User: This nanobody is designed against an acyl carrier protein from Pseudomonadota.

Target: MTIDIDELKNLILDAAEKEEPDGGISPDEVLFGEESRLDLDSIDALQISMAIQQRYGIRLSDSKETRRAMASLQSLAAFLSQ

Starting design: QVQLQESGGGLVQAGGSLRLSCAASGTLGDHYVMGWYRQAPGKERELVASIFLDFFIDYADSVKGRFTISRDNAKNTVYLQMNSLKPEDTAVYYCAVLLVGAGNPHDRTYYWGQGTQVTVSS

Predicted complex (target, then binder):
Amino acid sequence: MTIDIDELKNLILDAAEKEEPDGGISPDEVLFGEESRLDLDSIDALQISMAIQQRYGIRLSDSKETRRAMASLQSLAAFLSQ
Amino acid sequence: QVQLQESGGGLVQAGGSLRLSCAASGTLGDHYVMGWYRQAPGKERELVASIFLDFFIDYADSVKGRFTISRDNAKNTVYLQMNSLKPEDTAVYYCAVLLVGAGNPHDRTYYWGQGTQVTVSS
């Protein structure tokens, strides 16, 4: 499966009800935590995981797998492409 | 149907510690957020801490560095370790579970516990 990073970005922003920050989101930019510009919380993470399951049919339920996959757009796209 | 049971509240001196527990039962699945909210007399219920899986964690600014949320997935149990307690932390503390509908990530359902009183004396 080939993943469109821009589609993935928009899916994440829509699920979290966030606007794209100035300058866009770099593929390697961290998505969660205090280093992130997106101000995503645990509820956003739940909503994003369910949106990913709905769009791509892939369930993010393992904590270690999810933490690695959700680090950036690039890591998430790579995980979903498997 | 989800049922929640809080425990661990009580009366404590300022600077003290308490550990709250919340056990969840019923139809949960594995995609839910657990959290703690509190409500002081005359105030709105506010988020204290929430956790998704075991590492997407959020805290209210007023409790950062003093409170720690953790989760035991094997028991569907969430804990709130409250250190350095202040009289301002006095409130009824509610455990909550948030579920999201499978067909619509914005379709939210909250389940609430009965609440446990925390009173911090000066």

How does it sit?

Expert: All structures and outcomes here are computed, with no binding measured experimentally. Numbering runs sequentially along each chain.

The binder's CDR2 lies against target Ser42, Ala45 and Leu46 and extends to Thr66 and Met70. CDR1 touches target Leu46 and Met50 and forms a salt bridge with Arg59. CDR3 runs from target Ile43 and Leu46 to Gln47, Gln54 and Glu17.

User: What does F55Y do in the binder's CDR2?

Expert: Predicted affinity holds about level, so the starting design remains the incumbent. Phe55 rests against target Ser63, Thr66 and Arg67, while tyrosine keeps only Arg67. That fuller contact seems dispensable.

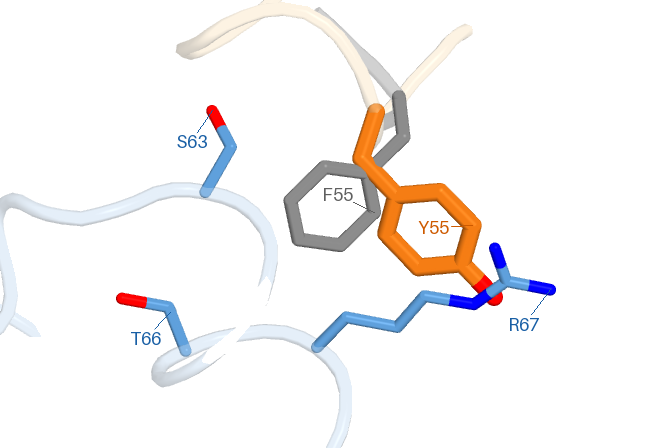
F55Y beside target Ser63, Thr66 and Arg67, with the old side chain gray, the new one orange and target residues blue. Throughout, dashed lines are the polar contacts of just the one model drawn; a bond that most other predictions lack is treated as absent in the text.

User: And Y32F, in CDR1?

Expert: The mutant ranks about the same and is not kept. With or without the hydroxyl, the ring only grazes target Leu46.

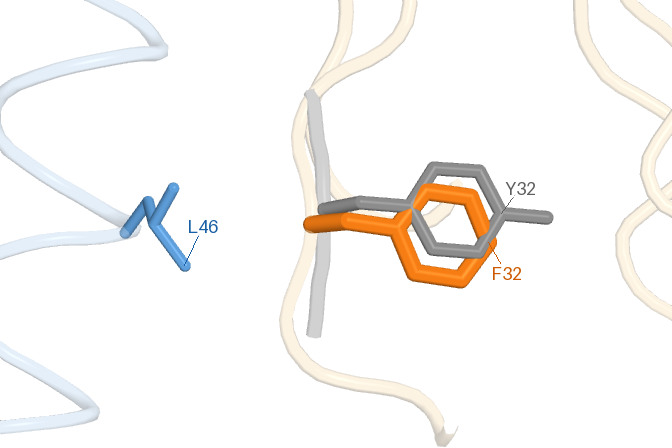
Y32F beside target Leu46.

User: What about G101T, in CDR3?

Expert: It is computed to be neutral, leaving the incumbent in place. Gly101 brushes target Met50, and threonine finds no lasting contact.

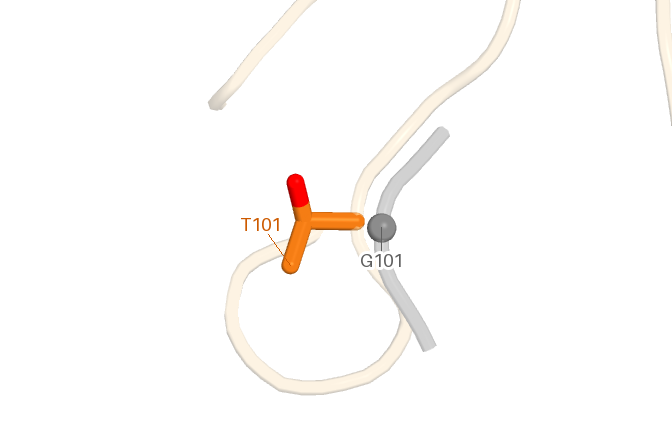
G101T, with no target residue near enough to draw.

User: How does D58P fare in CDR2?

Expert: Predicted affinity falls sharply, and the swap is dropped. Asp58 hydrogen-bonds to target Ser42, including its backbone, despite the like charge of target Asp41 nearby. The mutant has no reliable pose to inspect, but proline cannot supply those bonds and may also distort the binder's backbone.

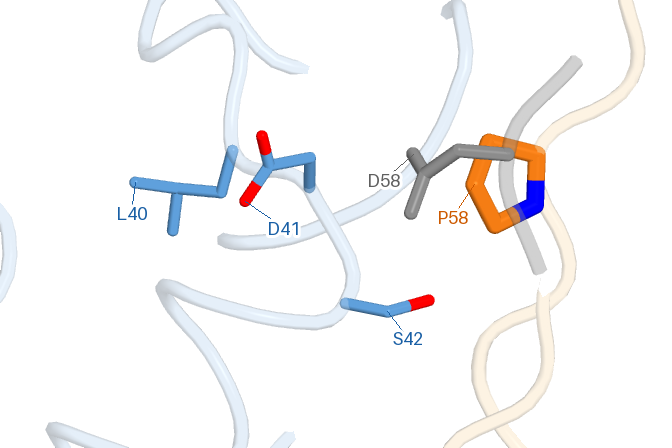
D58P beside target Leu40, Asp41 and Ser42.

User: And F52G, in the same loop?

Expert: This mutant ranks far lower and is discarded. Phe52 covers target Ser42, Ala45, Leu46 and Ser49. With glycine the binder cannot be placed confidently, probably because that helix face loses its nonpolar cover.

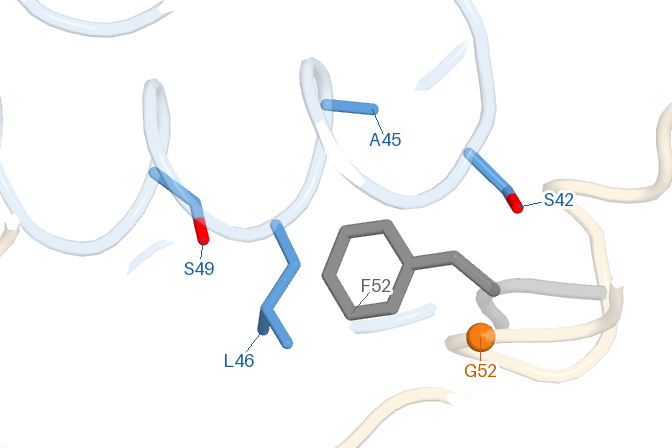
F52G beside target Ser42, Ala45, Leu46 and Ser49.

User: What happens with S50T?

Expert: Predicted affinity is essentially unchanged, so Ser50 stays. Both side chains offer a hydroxyl, and both hydrogen-bond to target Ser42.

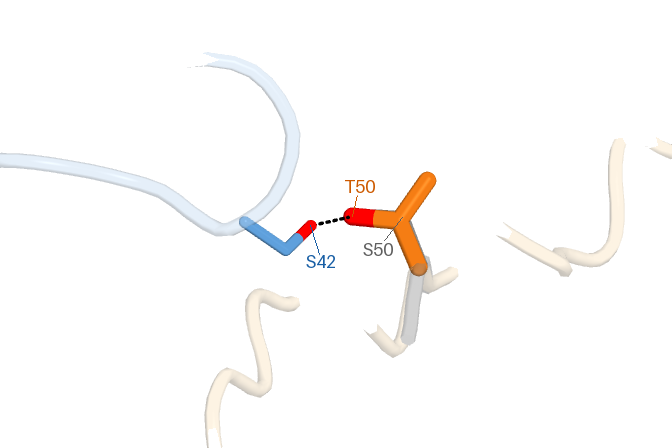
S50T beside target Ser42.

User: What about V33Q, in CDR1?

Expert: Predicted affinity rises, and this mutant becomes the incumbent. Val33 packs against target Ile43 and Leu46, whereas glutamine gives that up to hydrogen-bond with Ser42. Its longer, polar side chain plausibly suits the serine's hydroxyl. Binder His31 also shifts from target Leu46 and Arg59 to Ser49 and Gln53, which may contribute.

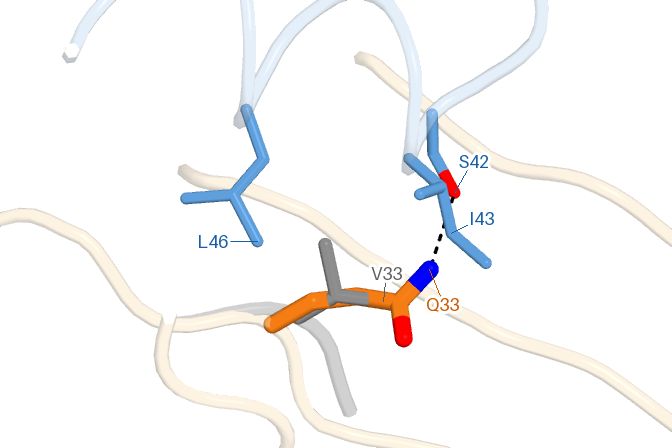
V33Q beside target Ser42, Ile43 and Leu46.

User: How does F56I compare, in CDR2?

Expert: It ranks alongside the incumbent and is not adopted. Isoleucine meets the same target residues as Phe56: Phe32, Ser42, Ala45 and Met70. This largely nonpolar patch apparently does not require an aromatic ring.

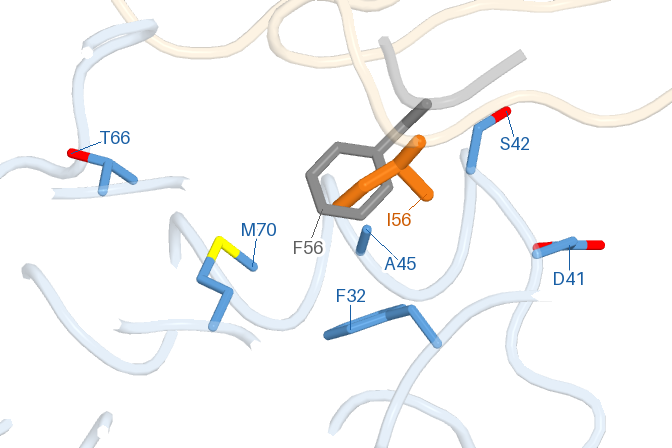
F56I beside target Phe32, Asp41, Ser42, Ala45, Thr66 and Met70.

User: And F52W?

Expert: The swap is computed to be unfavorable, so Phe52 remains. Tryptophan retains phenylalanine's contacts with target Ala45, Leu46 and Ser49 and adds Thr66 and Met70. Touching more does not help, perhaps because the larger ring fits awkwardly.

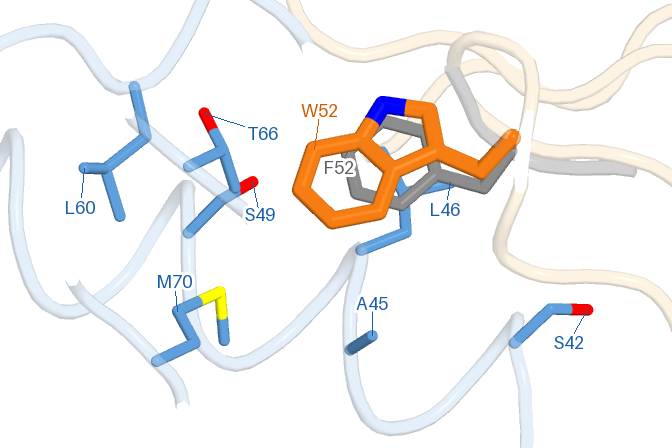
F52W beside target Ser42, Ala45, Leu46, Ser49, Leu60, Thr66 and Met70.

User: What does F56S do?

Expert: Predicted affinity decreases steeply, and the incumbent stands. Serine hydrogen-bonds to the backbone of target Asp41 and Ser42 but loses Phe56's packing against Phe32, Ala45 and Met70. Binder CDR3 also loses contacts with target Asp14, Leu46 and Gln47. The new bonds seem a poor substitute for nonpolar bulk.

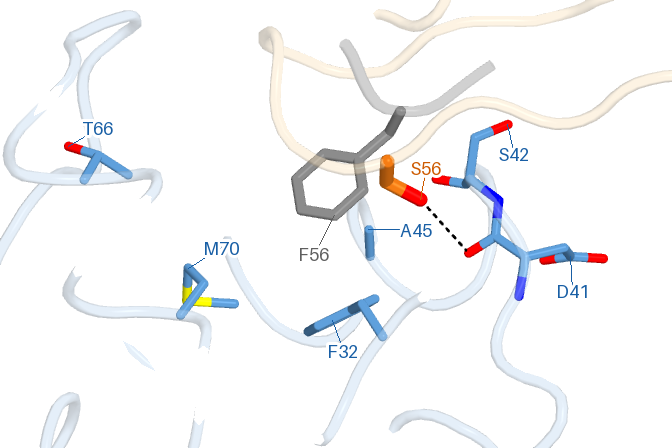
F56S beside target Phe32, Asp41, Ser42, Ala45, Thr66 and Met70.

User: What about D58E?

Expert: The ranking hardly moves, and Asp58 is retained. Glutamate preserves the hydrogen bonds to target Ser42 and still sits near Asp41. Set beside the proline mutant, this suggests that the carboxylate matters more than its exact reach.

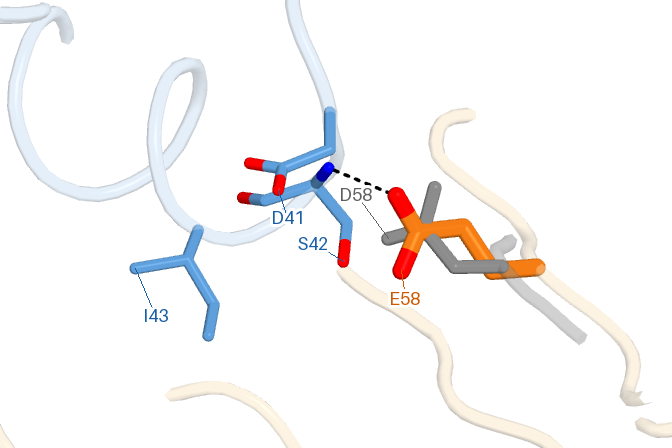
D58E beside target Asp41, Ser42 and Ile43.

User: How about H31M, in CDR1?

Expert: This swap is computed to be neutral and is left out. Methionine still lies against target Ser49 and Met50 but lacks histidine's hydrogen bond to Gln53. Binder Asp30 gains one to target Ser61, possibly compensating.

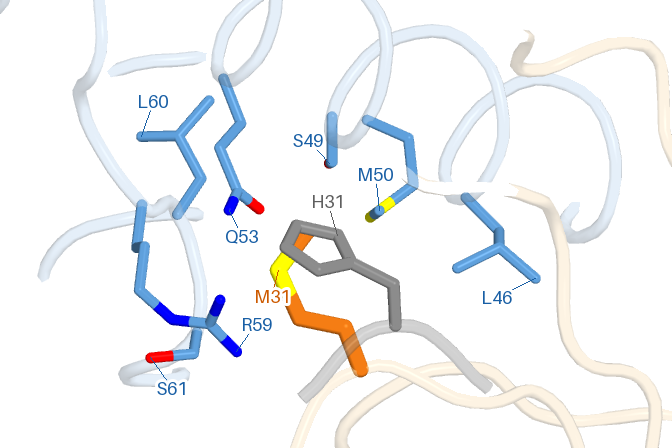
H31M beside target Leu46, Ser49, Met50, Gln53, Arg59, Leu60 and Ser61.

User: And P105L, in CDR3?

Expert: Predicted affinity increases, making this mutant, which also carries Gln33, the incumbent. Pro105 packs against target Gln47, Met50 and Ala51. Leucine trades Met50 for Ala15 and preserves the backbone hydrogen bond to Gln47. Its longer nonpolar side chain may better span the space between the alanines. Elsewhere, binder Arg108 meets target Ile43, and framework Lys75 forms a salt bridge with target Asp62, so the gain need not be purely local.

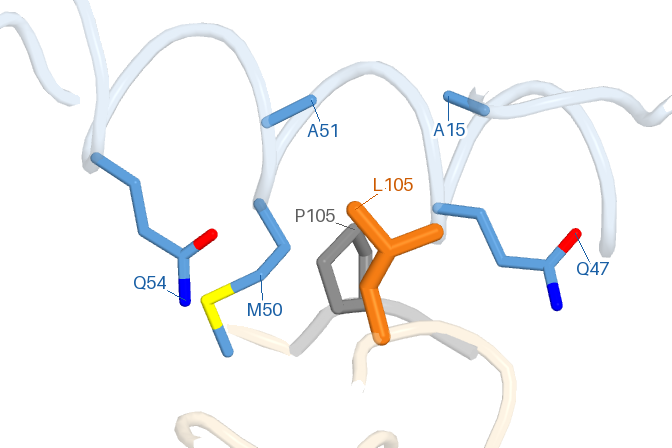
P105L beside target Ala15, Gln47, Met50, Ala51 and Gln54.

User: What does Y32F do on this background?

Expert: Here it ranks lower, so Tyr32 stays. Either ring still only skims target Leu46, so direct contacts do not explain the result. Binder Asp30 stops packing against target Arg59 and binder Leu53 moves from target Asp62 to Thr66, hinting at an indirect effect. A swap that is neutral in one design can be costly in another.

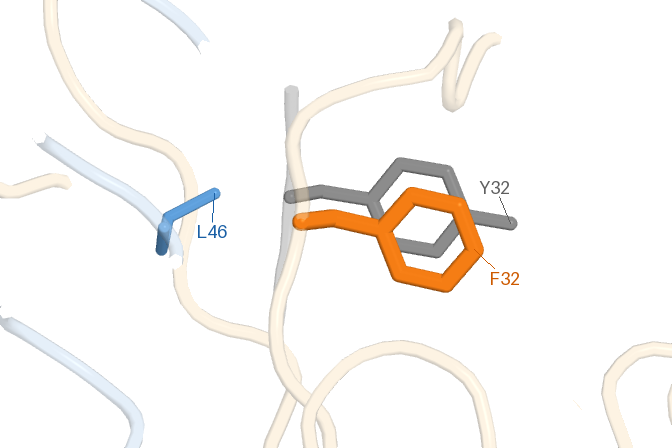
Y32F beside target Leu46.

User: And Q33V, restoring the starting residue?

Expert: Predicted affinity falls, and Gln33 is kept. Valine touches target Leu46 but cannot hydrogen-bond to Ser42. Glutamine thus comes out ahead with either proline or leucine at binder position 105, supporting the value of a polar partner for that serine.

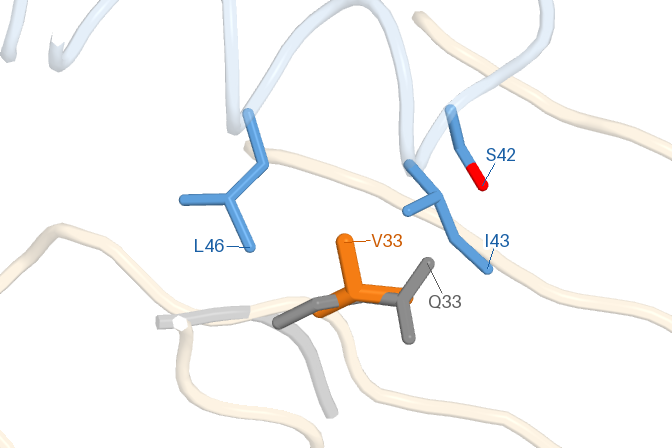
Q33V beside target Ser42, Ile43 and Leu46.

User: What about F56M?

Expert: It is computed to be unfavorable and is not carried forward. Methionine keeps target Phe32, Ser42 and Ala45 but misses Met70. Phenylalanine and isoleucine both reach Met70, while serine also misses it, so that contact may matter, although methionine is judged on a different background.

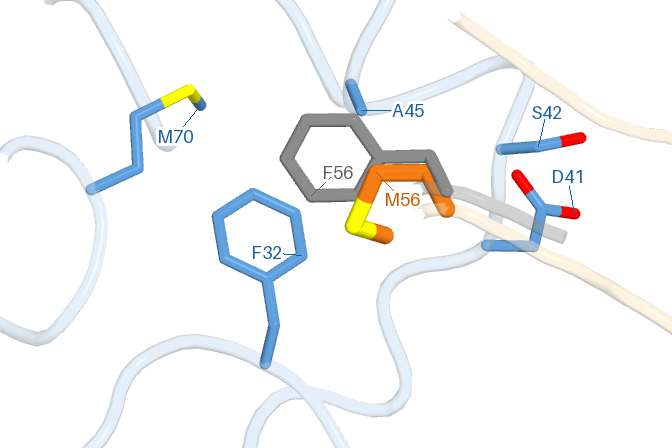
F56M beside target Phe32, Asp41, Ser42, Ala45 and Met70.

User: Which design is best overall?

Expert: The one carrying V33Q and P105L. It ranks far higher than the start, with a moderately confident predicted interface.

Final design: QVQLQESGGGLVQAGGSLRLSCAASGTLGDHYQMGWYRQAPGKERELVASIFLDFFIDYADSVKGRFTISRDNAKNTVYLQMNSLKPEDTAVYYCAVLLVGAGNLHDRTYYWGQGTQVTVSS

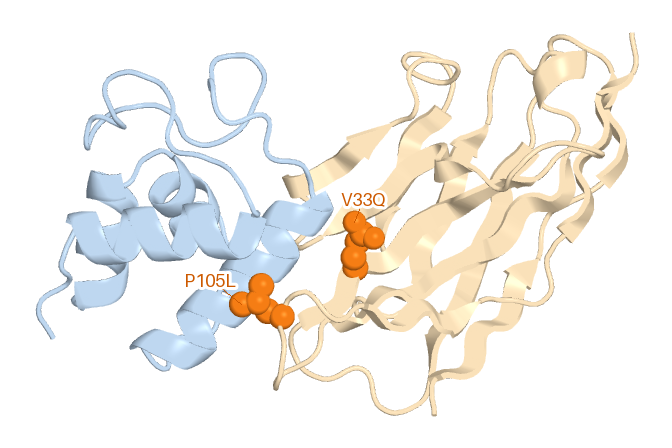
The final complex, with the target pale blue, the binder pale orange and side chains that differ from the start as orange spheres.

User: So what does this target want from a binder?

Expert: The predictions favor polar partners around target Ser42, with nonpolar packing alongside. The binder's hydrogen bonds to that serine come from Gln33, a small hydroxyl side chain at 50 (serine or threonine) and a carboxylate at 58 (aspartate or glutamate).

For packing, they favor phenylalanine at binder position 52 against target Ala45, Leu46 and Ser49, and phenylalanine or isoleucine at 56, reaching target Phe32 and Met70. Leucine is preferred to proline at 105, against target Ala15, Gln47 and Ala51. Binder positions 31, 55 and 101 tolerate the swaps tried.

They argue against proline at binder position 58, glycine or tryptophan at 52, serine or methionine at 56, and valine at 33. They also favor keeping Tyr32 once Gln33 and Leu105 are in place, even though it makes little contact with the target.